The target is a DeoR family transcriptional regulator from Caldilineae, possibly a single domain of it. The binding site is formed mainly by strands and neighbouring loops, and the binder is a 63-residue minibinder. All structures and outcomes here come from computation, not from experiment.

Target sequence: MSVVERRRHILARLNREGQVSVAELSRELGVSRMTVHRDLRRLEEEGAVRRVRGGAVLQRAAAEEQEGCAMCGGRVRRRTVFLLQDEQGSLLRACCPHCGLMLLQGPGPFVSALAAEFLYGRMVNARSAAFLVDSQVTLCCTPSILCFETEADARRFQKGFGGKVMSLEAARQYLQHQMTLATP

Starting binder: QSRRDIVDKLKEFKAYGKDYFSFLNDPNFDEMSDKELERLYKLFKEVLKYYGDDFEYLFRQFQ

Here is the predicted structure of the unmutated complex.
């Protein structure tokens, strides 16, 4: 795993959980604890994390300043953007609803969740939107998740491209179960 | 930035954005706390990064 891929993994884990441990990262990434300590030191020097005993915690302000997706580092585009805001006003940007829902599983509470709906690119409340999970349209992340303003719109799209129409909560639970099944 | 200035800008965004952003409810900005207004203002600023051309007229009205 490259330095860039390890860095992305560490930041994604921090954005999801708020903190990381050296021991867990060493195990997950298949690298020595020394390598993890070096990675965390570099991230701290850049202002992305604050190191603590045995690990690091997220500097939320630094994550907010990042231009890419807080989950995968990919480019964030109007057509698919997913936004989260916590009680303190800090913002997380995701490239798509897949990454947005992954971030939503992390430390909260999030007081706002907004998503671009796929047909027209309008910004909608993600909590009342419909999501098409695992359709044949794959843009950046897998499983592909697309946002639609209404269930009717999502079902029309589903008719042509497959997938499952879900609420925000159902899609969140679907991704959570996929993660559990993939991790022993 | 003063509370009044934030409220004025939010009212302009609500009025202009009514047909573009279905996440907008009919909020009473005058009854919101300073903390809630600051969060909402920051959220709208982030949204506008993706719709800047669509809102150019609105920004000119603020300037």
């Amino acid at each position: 795993m490259s330095v860039v891929e390890r860095r992305r993994h560490i930041l994604a884990r921090l954005n999801r959980e708020g903190q990381v441990s050296v021991a867990e990262l060493s195990r997950e990434l298949g690298v020595s604890r020394m390598t993890v300590h070096r990675d965390l030191r570099r991230l701290e020097e850049e202002g992305a994390v604050r190191r603590v005993r045995g690990g690091a915690v997220l500097q939320r302000a630094a994550a907010e300043e990042q231009e890419g997706c807080a989950m995968c580092g990919g480019r964030v585009r109007r057509r698919t953007v997913f936004l989260l805001q916590d009680e303190q006003g800090s913002l997380l940007r995701a490239c798509c609803p897949h990454c947005g829902l992954m971030l939503l599983q992390g430390p909260g509470p999030f007081v706002s969740a907004l998503a671009a709906e796929f047909l027209y690119g309008r910004m909608v409340n993600a909590r009342s939107a419909a999501f098409l999970v695992d359709s044949q349209v794959t843009l950046c992340c897998t499983p592909s998740i697309l946002c639609f303003e209404t269930e009717a719109d999502a079902r029309r799209f589903q008719k042509g491209f497959g997938g499952k129409v879900m609420s925000l909560e159902a899609a969140r639970q679907y991704l959570q179960h996929q993660m559990t099944l993939a991790t022993p | 930035q003063s509370r009044r200035d934030i409220v004025d800008k939010l009212k302009e965004f609500k009025a202009y954005g009514k047909d573009y952003f279905s996440f907008l409810n009919d909020p009473n900005f005058d009854e919101m706390s300073d903390k809630e207004l600051e969060r909402l203002y920051k959220l709208f600023k982030e949204v506008l990064k993706y719709y800047g051309d669509d809102f150019e007229y609105l920004f000119r009205q603020f300037q």

The binder meets the site with a loop, which includes F21, S22 and F23, and with its second helix, whose contacts run from R39 to D54. Each variant is built on the running best and compared with it. Substitutions always refer to the binder.

I'd call F21V with Y50H a loser for predicted binding. In the loop, V21 still rests against target M123. On helix 2, H50 keeps the tyrosine's packing with target R78 and V81 but loses V76 and a backbone hydrogen bond to R78. Both side chains are smaller and may cover less surface, though their effects cannot be separated.

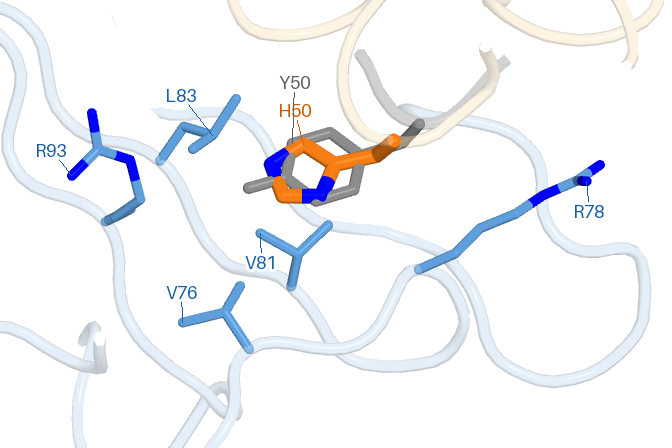
Y50H beside target V76, R78 and V81, with the old side chain gray, the new one orange and target residues blue. The close-ups each come from a single predicted structure, whose polar contacts are dashed; some don't hold up in repeat predictions, and the text doesn't count them.

V47W with Y50R: a much worse binder in the model. Originally, V47 of helix 2 lies against target M123 and Y50 against V76, R78 and V81. The variant cannot be placed reliably, so crowding by tryptophan and repulsion between R50 and target R78 are only conjectures.

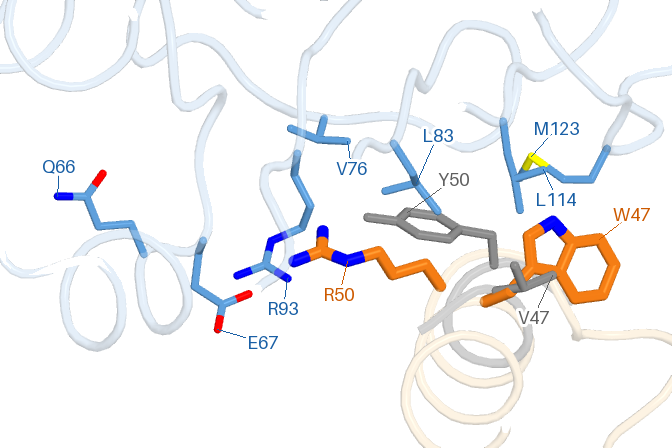
V47W and Y50R laid onto the earlier pose, near target V76, R93, L114 and M123.

With K18R, predicted affinity is about maintained. Neither basic residue makes a lasting target contact from this position in helix 1. Binder D19 and Y20 gain backbone hydrogen bonds to target R122 and M123, without evident benefit, and the starting design remains the running best.

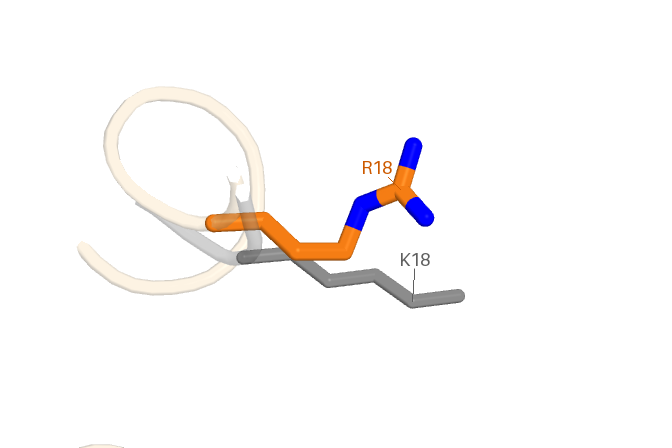
K18R, with no target residue near enough to be drawn.

The modelled affinity of the F21Y and S22A variant decreases. Y21 only grazes target M123, and A22 loses both the serine's backbone hydrogen bond to M123 and its hydrogen bond to target E149. Alanine lacks a hydroxyl to offer that carboxylate, but either substitution could be responsible.

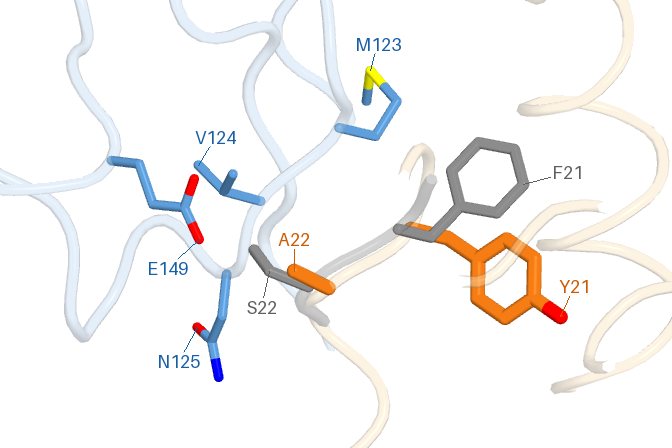
F21Y and S22A beside target M123, V124, N125 and E149.

I'd call D54E a winner for predicted binding, and it becomes the running best. Both acids form a salt bridge from helix 2 to target R78. The longer glutamate may reach the arginine with less strain, although no new contact accounts for the gain.

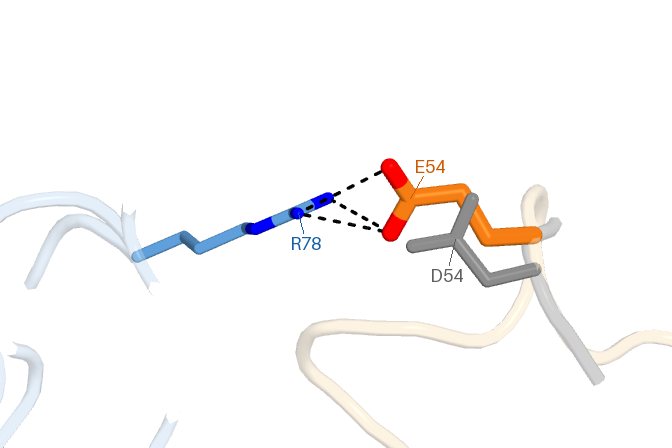
D54E beside target R78.

V7I with Y20T: a better binder by prediction, and both are carried forward. Position 7 in helix 1 has no lasting target contact before or after. In the same helix, Y20 only brushes target R122 and M123, whereas T20 forms a backbone hydrogen bond with M123. Binder Y51 also regains packing on target G121. Tyrosine makes the same backbone bond in some earlier variants, and neither substitution can be credited alone.

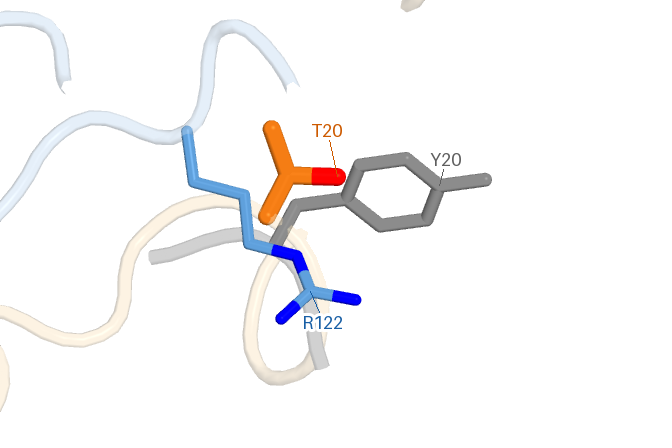
Y20T beside target R122.

With T20A, computed affinity worsens sharply. Alanine rests on target R122, but the backbone bond to M123 disappears, as do the bonds from binder S22 to target M123 and E149. The branched threonine may help hold the adjoining loop in a shape that pairs with the target strand.

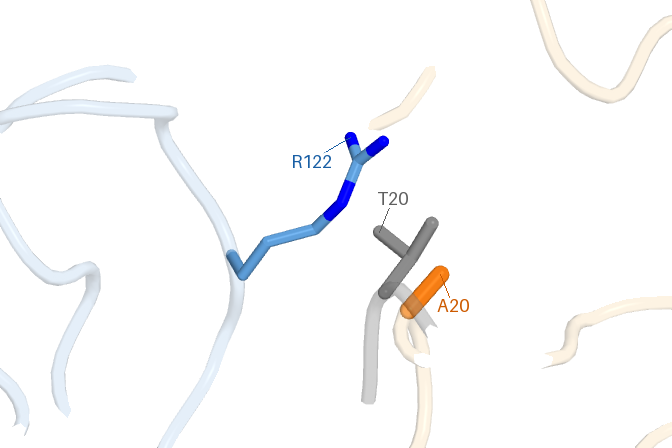
T20A beside target R122.

The Y51F variant's predicted affinity decreases greatly. From helix 2, tyrosine packs against target R78, G121 and M123 and hydrogen-bonds to the backbone of the latter two. Phenylalanine keeps the R78 and M123 packing but loses both bonds and the G121 contact. Since only the hydroxyl is removed, it appears to be an important anchor.

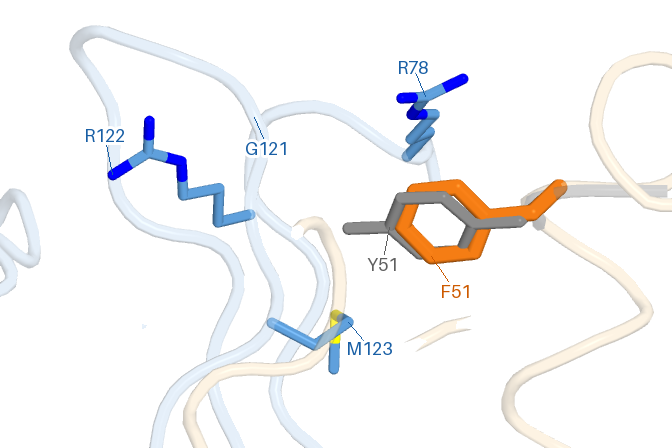
Y51F among target R78, G121, R122 and M123.

I'd call F23S a loser for modelled binding. The loop phenylalanine spans target L114, M123, V124 and N125, while serine touches V124 and hydrogen-bonds to E149. Binder L24 takes over some of the packing, but S22 loses its bonds to the target. This largely nonpolar patch seems to suit a large hydrophobic side chain.

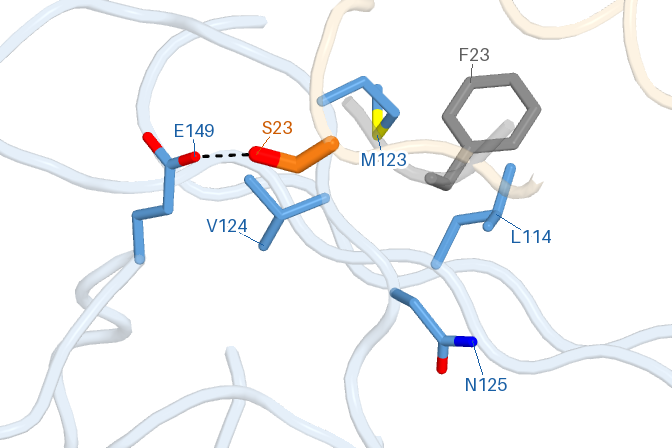
F23S near target L114, M123, V124, N125 and E149.

R39Y with D53Y: a worse binder, as computed. On helix 2, Y39 keeps the arginine's hydrogen bonds to target Q85 and E87 and adds others to the backbone of Q88 and G89. Position 53 exchanges a marginal contact with target R78 for packing on L11, A48 and R60. The binder shifts, and its E54 loses the salt bridge to R78, which may outweigh the added contacts.

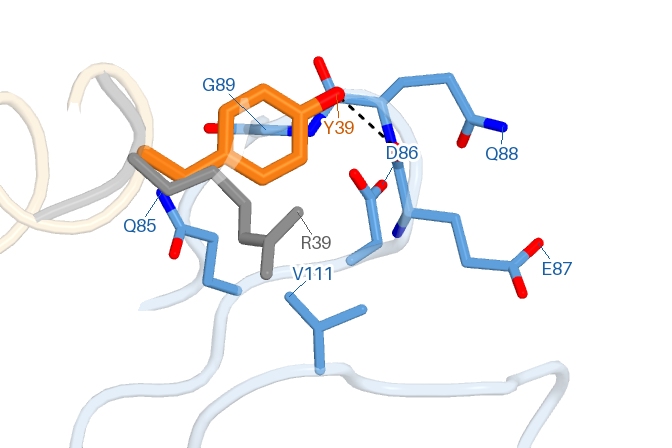
R39Y beside target Q85, E87, Q88 and G89, with the old binder laid onto the new pose.

With F21M and R39K together, expected affinity worsens markedly. M21 makes only a faint contact with target M123. K39 retains the hydrogen bonds to target Q85 and E87 but no longer packs on E87. These modest changes do not fully explain so large a drop, and neither substitution is isolated.

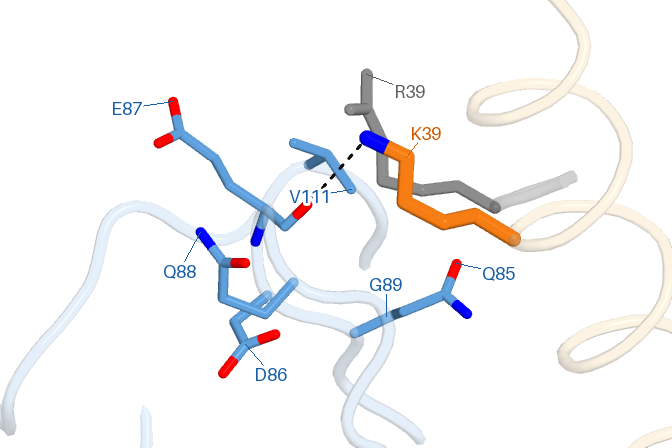
R39K beside target Q85, E87 and G89.

The F21Q variant's predicted affinity decreases steeply. Glutamine does not keep the phenylalanine's contact with target M123, and binder T20 loses its backbone bond to that residue. The ring may both cover the methionine and support the loop, which a flexible polar side chain would do poorly.

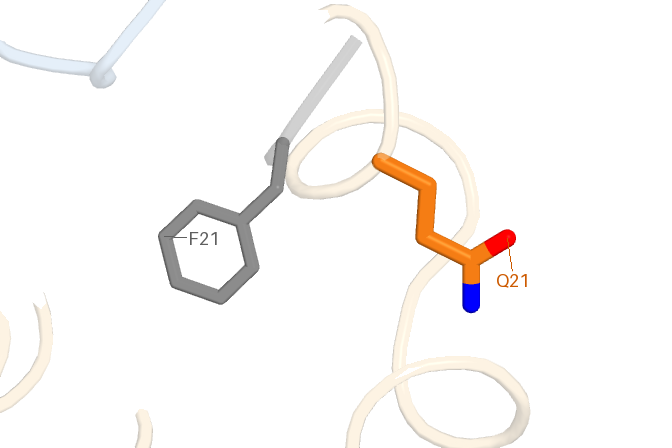
F21Q with the old binder laid onto the new pose and no target residue near enough to be drawn.

I'd call F21K a heavy loser for predicted binding. Lysine likewise leaves target M123, and this time both T20 and S22 of the binder lose their hydrogen bonds to the target. This again suggests that F21 helps organize the loop.

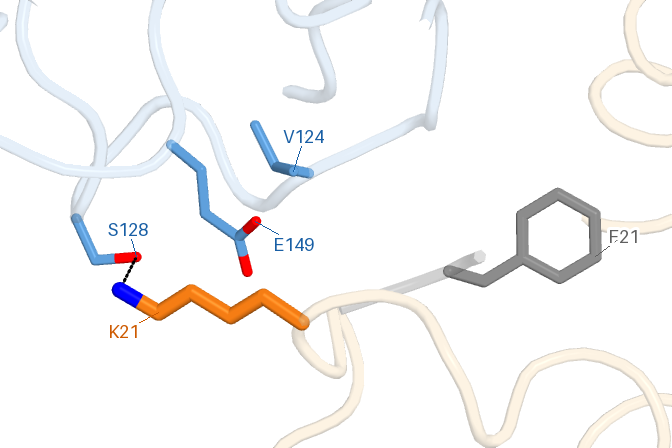
F21K near target V124, S128 and E149, with the old binder laid onto the new pose.

E46Y: a worse binder in the model. On helix 2, tyrosine preserves the packing against target L83 and L91, but the salt bridge to R93 gives way to a hydrogen bond and packing. Binder K42 also loses contact with L91. Charge pairing with R93 probably matters, and a new salt bridge from binder D19 to target R122 does not compensate.

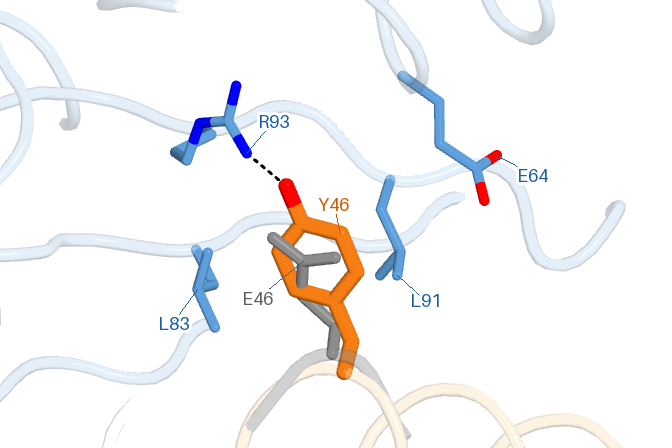
E46Y among target E64, L83, L91 and R93.

With E54V, computed affinity worsens. Valine cannot form the salt bridge to target R78 and makes no lasting contact in its place, while binder Y51 loses some of its hold on target G121 and M123. Together with D54E, this points to a preference for an acid with sufficient reach.

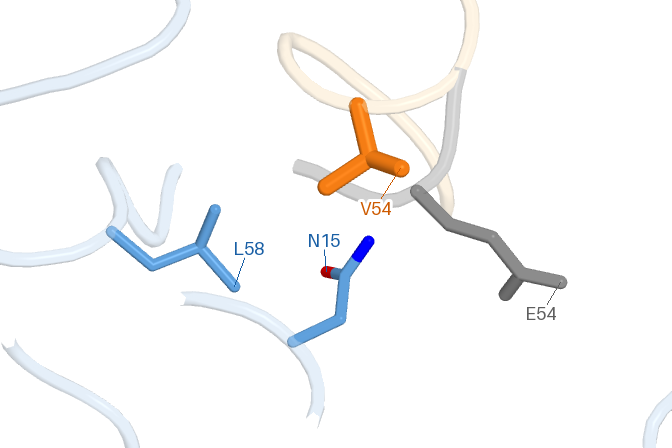
E54V near target N15 and L58, with the old binder laid onto the new pose.

The Y51K variant's modelled affinity decreases substantially. The tyrosine's contacts with target R78, G121 and M123 are replaced by a backbone hydrogen bond to R60. The binder shifts, and its T20 and S22 lose their bonds to the target. Like phenylalanine, lysine seems unable to replace the combination of ring and hydroxyl, and its charge may be unwelcome near R78.

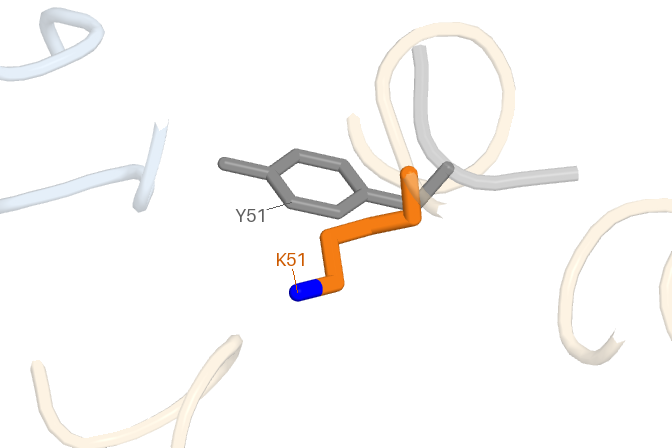
Y51K with the old binder laid onto the new pose and no target residue near enough to be drawn.

I'd call S22T a winner for predicted binding, and it is kept. Threonine preserves the serine's backbone bond with target M123 and its hydrogen bond to E149. The contacts at this position therefore do not explain the gain, although the added methyl group may steady the loop.

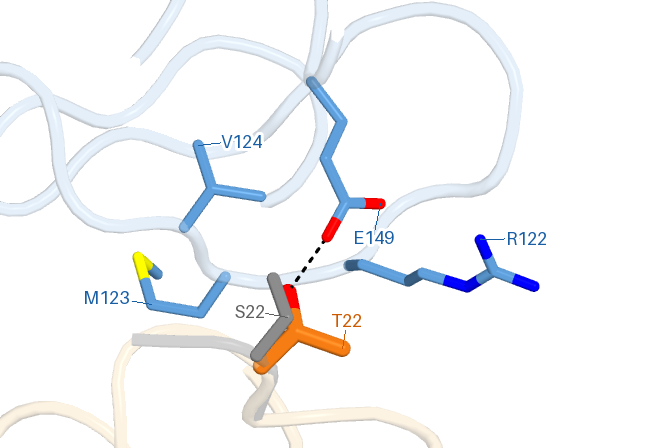
S22T beside target R122, M123, V124 and E149.

The best design overall carries V7I, Y20T, S22T and D54E. It is predicted to bind far better than the starting design, with a confidently modelled interface.

Final binder: QSRRDIIDKLKEFKAYGKDTFTFLNDPNFDEMSDKELERLYKLFKEVLKYYGDEFEYLFRQFQ

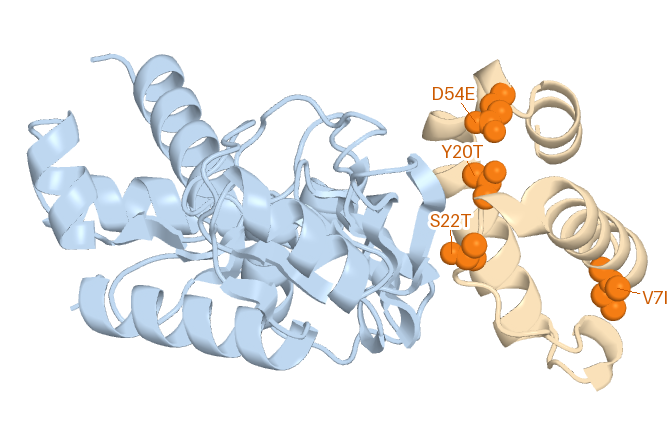
The final complex, with the target pale blue, the binder pale orange and side chains that differ from the start as orange spheres.

The predictions favor a binder that pairs its backbone with target M123, using threonines at positions 20 and 22, with a hydroxyl at 22 for target E149. They favor phenylalanine at 23, over target L114, M123 and V124, and also at 21, where its role may be structural because it is not among the final design's direct contacts. On helix 2, they favor tyrosine at 51, with its hydroxyl available to the target backbone at G121, and glutamates at 46 and 54 facing target R93 and R78. R39, V47 and Y50 are best retained, although they are changed only in pairs with other positions. The predictions disfavor polar replacements for the loop phenylalanines, alanine at 20, loss of the ring or hydroxyl at 51, and neutral side chains in place of the two glutamates.